Designing an antibody against quinol monooxygenase YgiN

The target is quinol monooxygenase YgiN from Sphingobium: MMLTILVTMTVKAEDADEFEAALNALIPLLRKTEPETLRFDCYRVARQDGVYRLLEAYTSREALDFHINNPATEAQRATFKRLLSGPTEVLTLTPLGGK

The starting antibody Fv, numbered sequentially along each chain, is: VH: EVKLLESGGGLVQPGGSQKLSCAASGFDFSQFWMSWVRQAPGKGLEWIGEIGAGNSLKNYTPSLKDKFIISRDNAKNTLYLQMSKVRSEDTALYYCARNYLMALDYWGQGTTLTVSS VL: DIVMTQAAFSNPVTLGTSASISCRSSKSILENNAYSYFYWYLQKPGQSPQLLIYQDSKRASGVPDRFSSSGSGTDFTLRISRVEAEDVGVYYCAQRIFDTVTFGGGTKLEIK

A model of the two together, with the target as the first chain:
Amino acid sequence: MMLTILVTMTVKAEDADEFEAALNALIPLLRKTEPETLRFDCYRVARQDGVYRLLEAYTSREALDFHINNPATEAQRATFKRLLSGPTEVLTLTPLGGK
Amino acid sequence: EVKLLESGGGLVQPGGSQKLSCAASGFDFSQFWMSWVRQAPGKGLEWIGEIGAGNSLKNYTPSLKDKFIISRDNAKNTLYLQMSKVRSEDTALYYCARNYLMALDYWGQGTTLTVSS
Amino acid sequence: DIVMTQAAFSNPVTLGTSASISCRSSKSILENNAYSYFYWYLQKPGQSPQLLIYQDSKRASGVPDRFSSSGSGTDFTLRISRVEAEDVGVYYCAQRIFDTVTFGGGTKLEIK
Repeated sequence: MMLTILVTMTVKAEDADEFEAALNALIPLLRKTEPETLRFDCYRVARQDGVYRLLEAYTSREALDFHINNPATEAQRATFKRLLSGPTEVLTLTPLGGK
Repeated sequence: EVKLLESGGGLVQPGGSQKLSCAASGFDFSQFWMSWVRQAPGKGLEWIGEIGAGNSLKNYTPSLKDKFIISRDNAKNTLYLQMSKVRSEDTALYYCARNYLMALDYWGQGTTLTVSS
Repeated sequence: DIVMTQAAFSNPVTLGTSASISCRSSKSILENNAYSYFYWYLQKPGQSPQLLIYQDSKRASGVPDRFSSSGSGTDFTLRISRVEAEDVGVYYCAQRIFDTVTFGGGTKLEIK
């Protein structure tokens, strides 16, 4: 079953550059190694330094599990874990359509 | 065909240190997350933690975080558990396990650590 | 802190009949979180644990279809139809929430 999730990650403002660098390094690795990751759109929340929202979509629960365990992106995900100032928030979404 | 073999157990004094090993074969070790789980005599299973395939992401049971260090050497197909300041309640059978799709799909036979005075 | 609660012993069952093993989690698995997982493991006497059920209800490779898992929220049940002598052992439930795994205390299956 296809999964669509909205992830919120928060880091300290002074860590924003390092977090974004890791995120920017991760994205091309996803394109190369994760054909079952259908969407990975990343956003900085306006006027909230260090707050990020990621809109993600996967073909299945197994595709999400691979994304979480992917060795190609592990270094970047370790950086995320080190920089997070609070728990990662995840909402599962039901798509209603789009333009 | 997947084989996991723990070693390095034995008798350790309270307050001492020990390093356990887990030799892996029959699969591409460098592609899999690995876990350590222990079982005290007559007790249930307790998850210690896990390590990512790239040796850079580690997760631990919070109460054990500062006591145990999980590491791996992908060139030697070996998983490690470093223990410090051991106490009598650390006496247990220690298993390594392979993570697959977030589950522990293969387990070793375990190695016994005994902490005595 | 997540606590997984299991009775230490099942109700005894006759070979060839059905058994049920219950597990209760202190934190709901069905709270809308894609990073929450539920499992069952079996430890036969003198053996290492083996995976039975993962991703809530999927049987691991080689596990017969007489094993099934069901449940919602905080309450989960492993059902074993046509219990065989080889099914004797301790059954552990487990839950993963993000980066932490918690096992239940285990339930010993009794055959009588």

All structures and effects described here come from a prediction model and may not reflect real binding.

Is heavy W33F predicted to improve on the parent, our best design so far? W33, in CDR-H1, rests against target N69 and hydrogen-bonds to its backbone. No, it is a step backward. Phenylalanine keeps the packing but lacks the indole NH, so the missing bond is the likely cost.

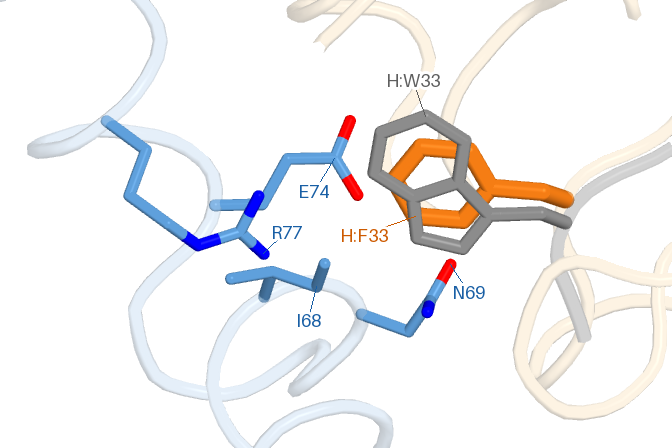
Heavy W33F near target N69, with the old side chain gray, the new one orange and target residues blue. Here and below, any dashes link polar atoms that lie close in one sampled model; some don't hold up in repeat predictions, and the text doesn't count them.

What happens to binding with light Y37E? This CDR-L1 tyrosine lies against target R61 and D65 and hydrogen-bonds to D65. Predicted binding falls sharply, and the model cannot place the antibody reliably. Glutamate probably fails by removing the ring and putting a negative charge beside D65.

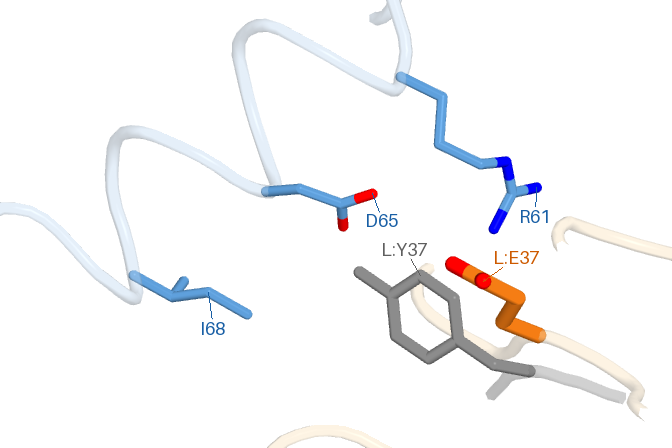
Light Y37E with target R61, D65 and I68.

Would swapping the parent for heavy L101I/light N32P help? Heavy L101, in CDR-H3, contacts target E62, while light N32 grazes the target strand at V90, L91 and T92. No, the prediction is a large setback, with no dependable complex. Either isoleucine's branching or proline's rigidity could be responsible.

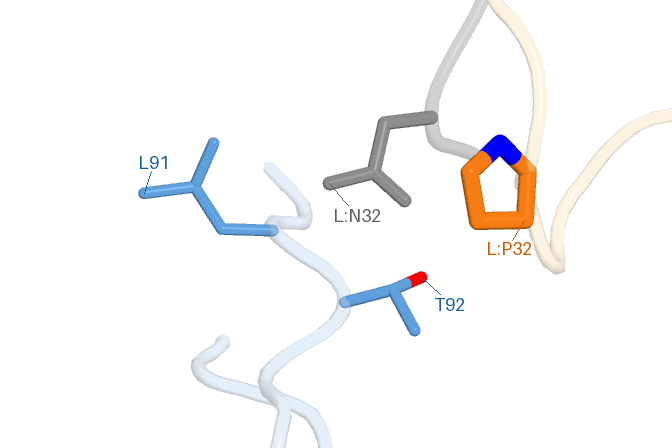
Light N32P overlaid on the parent's pose, with target L91 and T92.

What would you anticipate from light A34G, where the alanine's backbone hydrogen-bonds to target R61? The model gives a steep decline and an uncertain binding mode. Glycine could make the same bond, so the methyl group may matter for fit or for holding CDR-L1 in shape.

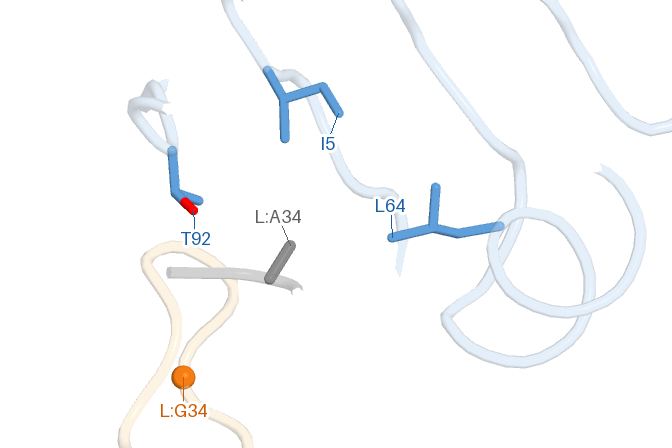
Light A34G overlaid on the parent's pose, with target I5, L64 and T92.

Is light S36P expected to beat the parent? S36 also bonds to target R61 through its backbone. No, it is a long step backward, leaving no trustworthy pose. Proline restricts the backbone and may distort this stretch of the loop.

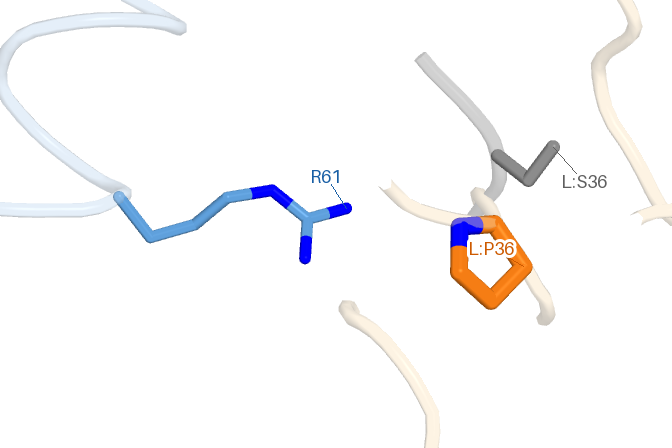
Light S36P beside target R61.

What does heavy A53N do to binding? A53, in CDR-H2, sits against target P71 and makes a backbone hydrogen bond to E74. Predicted binding drops greatly, and the docking becomes unreliable. A larger, polar side chain probably does not fit against the proline.

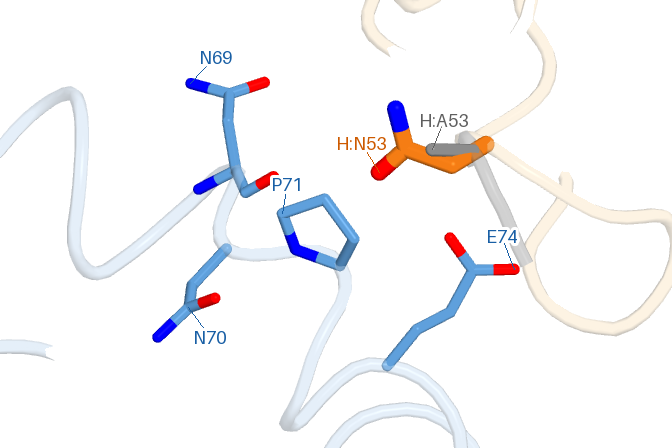
Heavy A53N among target N69, N70, P71 and E74.

Would light A34R/Q55L give us a better binder? A34 has its backbone bond to target R61, and Q55, in CDR-L2, touches R61 and hydrogen-bonds to D65. No, this is a major predicted setback, with no settled pose. Arginine may crowd the site and leucine cannot bond to D65, but their effects cannot be separated.

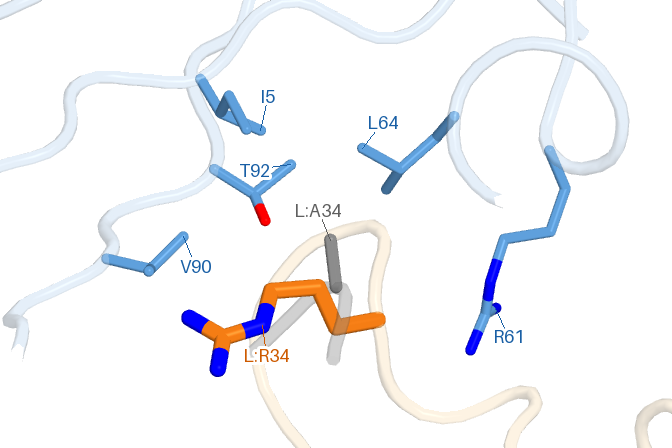
Light A34R overlaid on the parent's pose, with target I5, R61, L64, V90 and T92.

If you tried heavy S56T, what would you expect? S56 hydrogen-bonds to target E74 through both backbone and hydroxyl. The prediction is essentially unchanged. Threonine keeps both bonds, which likely explains the tie, and light N32 gains a backbone bond to target T92. The parent stays.

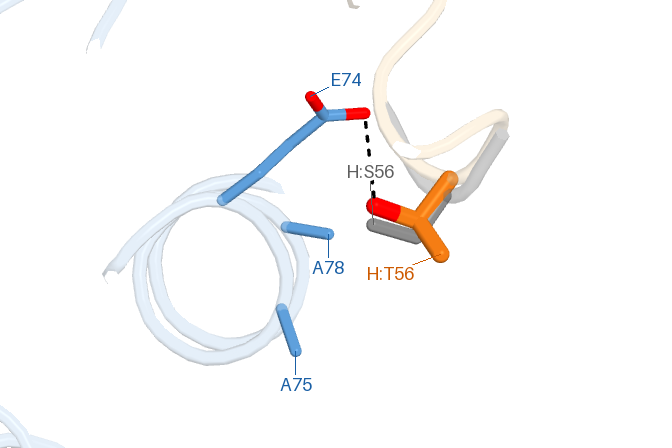
Heavy S56T with target E74, A75 and A78.

Is light N32G a predicted improvement, given that N32 only brushes target V90, L91 and T92? No, it is roughly equal, and we keep the parent. Glycine brushes the same residues, suggesting that the asparagine side chain adds little.

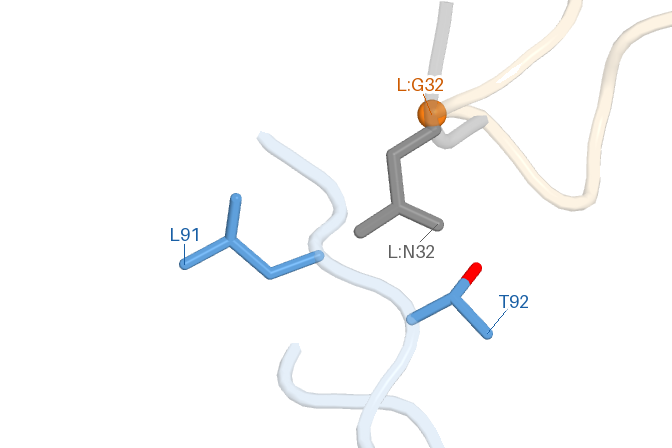
Light N32G beside target L91 and T92.

What happens when we introduce heavy L57M? L57 lies along target E74, A78 and K81, with a backbone bond to E74. Predicted binding increases, making this the new parent. Methionine keeps those contacts and also reaches target R77, so its longer, flexible chain seems to suit this helix. Heavy S56 trades its hydroxyl bond to E74 for packing.

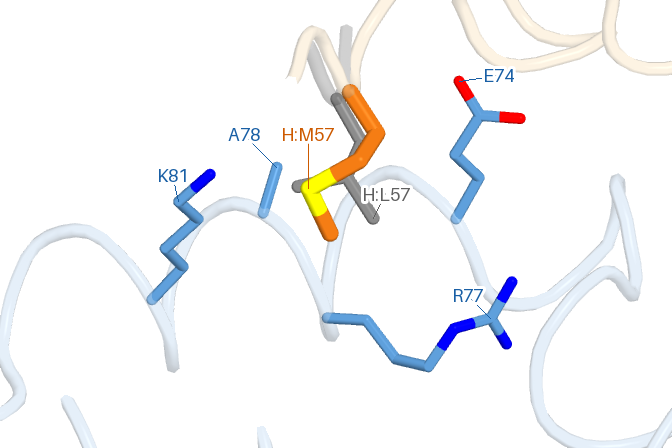
Heavy L57M with target E74, R77, A78 and K81.

Would heavy W33F improve this new parent, in which W33 still packs against target N69 and bonds to its backbone? No, it is again a predicted setback. The packing survives and the bond is lost, pointing once more to the indole NH. Heavy S56 recovers its hydroxyl bond to target E74, evidently without compensating.

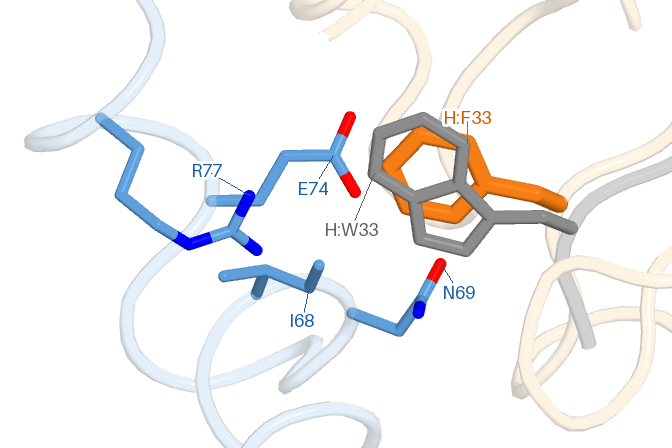
Heavy W33F with target I68, N69, E74 and R77.

What outcome would you anticipate for heavy G54T? G54 meets target E74 only through a backbone hydrogen bond. The model predicts an improvement, and we carry it forward. Threonine adds a hydroxyl bond to the carboxylate, the likely source of the gain. Nearby, heavy N55 and S56 lose their backbone bonds to E74, while the S56 hydroxyl bond returns.

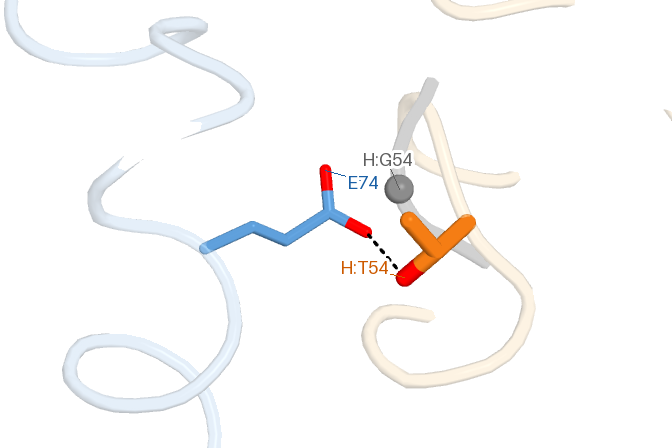
Heavy G54T beside target E74.

Is heavy M102R predicted to outdo the parent? M102, in CDR-H3, nestles against target D65 and I68. Yes, and it becomes the parent. Arginine preserves that packing and adds a hydrogen bond to target N69, and its charge plausibly suits the acidic D65. Heavy L101 now touches D65 too, although light D99 loses its salt bridge to target K81.

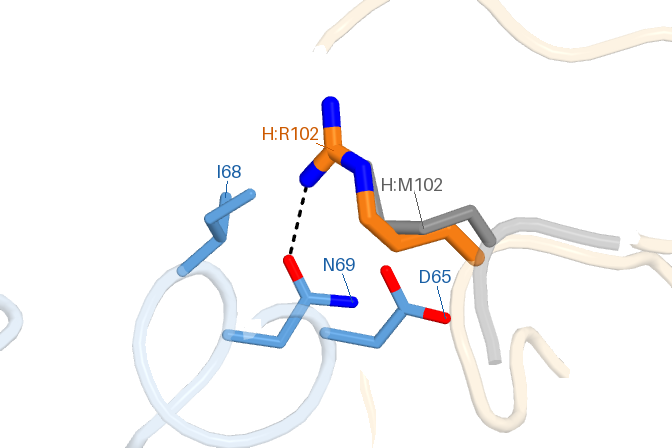
Heavy M102R with target D65, I68 and N69.

What happens to binding with light D99G, now that this CDR-L3 aspartate only skims target K81? Predicted binding decreases. Glycine makes no lasting contact, and despite some gains elsewhere, the bonds from heavy R102 to target N69 and light A34 to target R61 disappear. The local contact hardly explains this, though a looser loop might shift the fit.

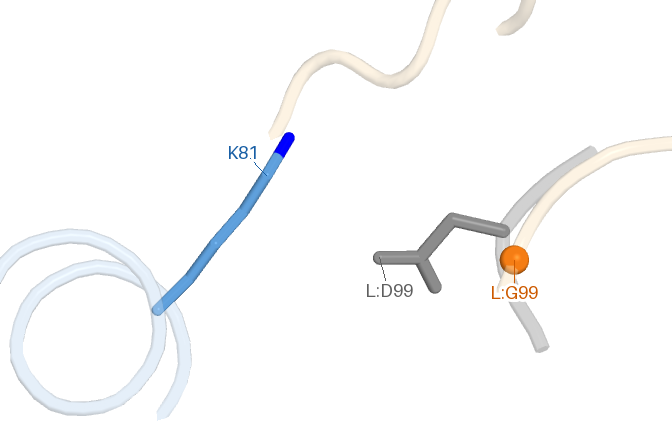
Light D99G near target K81.

Would replacing the parent with heavy N55G/light S36W help? Heavy N55 has no consistent target contact at this point, and light S36 has its backbone bond to target R61. Yes, it is a predicted improvement, and both mutations stay. Heavy G55 and S56 form backbone bonds to target E74, though the S56 hydroxyl bond goes, and heavy T54 settles against P71 and E74. Light W36 simply keeps the R61 bond. Glycine may let CDR-H2 wrap more closely, but neither mutation is tested alone.

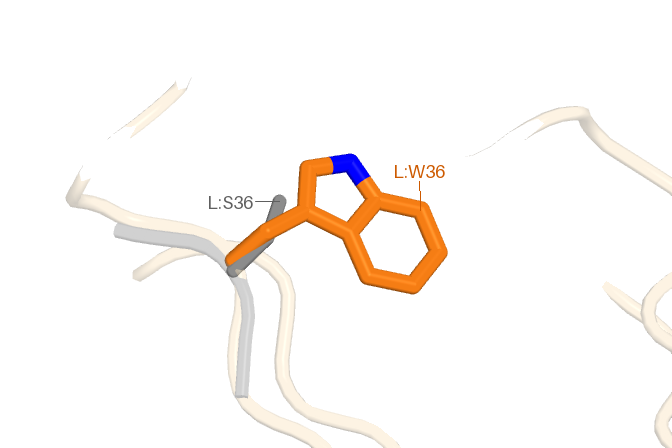
Light S36W, with no target residue close enough to draw.

What would you expect from heavy G52M, at a glycine that only just reaches target E74? The prediction is a severe decline, with no reliable placement. There is probably no room for a long side chain here.

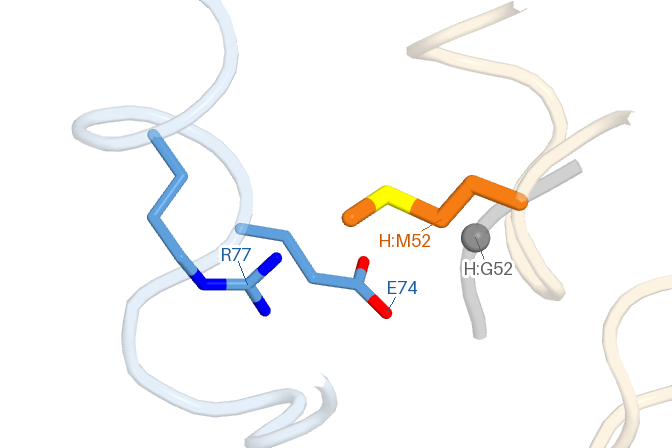
Heavy G52M with target E74 and R77.

The best design carries heavy G54T/N55G/L57M/M102R and light S36W. It is predicted to bind far better than the start, with a confidently modelled interface.

Its sequence is: VH: EVKLLESGGGLVQPGGSQKLSCAASGFDFSQFWMSWVRQAPGKGLEWIGEIGATGSMKNYTPSLKDKFIISRDNAKNTLYLQMSKVRSEDTALYYCARNYLRALDYWGQGTTLTVSS VL: DIVMTQAAFSNPVTLGTSASISCRSSKSILENNAYWYFYWYLQKPGQSPQLLIYQDSKRASGVPDRFSSSGSGTDFTLRISRVEAEDVGVYYCAQRIFDTVTFGGGTKLEIK

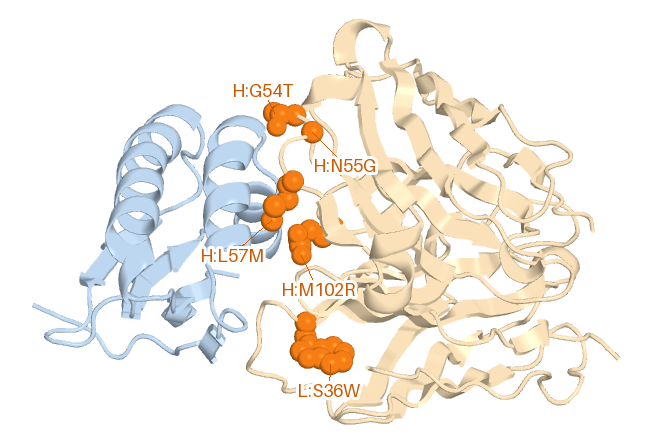
The final complex, with the target pale blue, the binder pale orange and the changed side chains as orange spheres.

So what does this target want? The predictions favor a CDR-H2 that surrounds target E74 with backbone hydrogen bonds, with small residues at heavy 52 and 53, threonine at 54 and methionine at 57 along the helix. Serine and threonine serve equally at heavy 56. Glycine at heavy 55 and tryptophan at light 36 are supported only as a pair.

Around target D65, I68 and N69, the model prefers side chains that both pack and hydrogen-bond: heavy W33 and R102, and light Y37. Light Q55 also bonds to D65, while light K58 and D99 pair with target E62 and K81. Target R61 is held partly by the CDR-L1 backbone, where alanine remains the favored choice at light 34. The predictions argue against enlarging heavy 52 or 53, phenylalanine at heavy 33, glycine at light 34 or 99, proline at light 36, and an acid at light 37.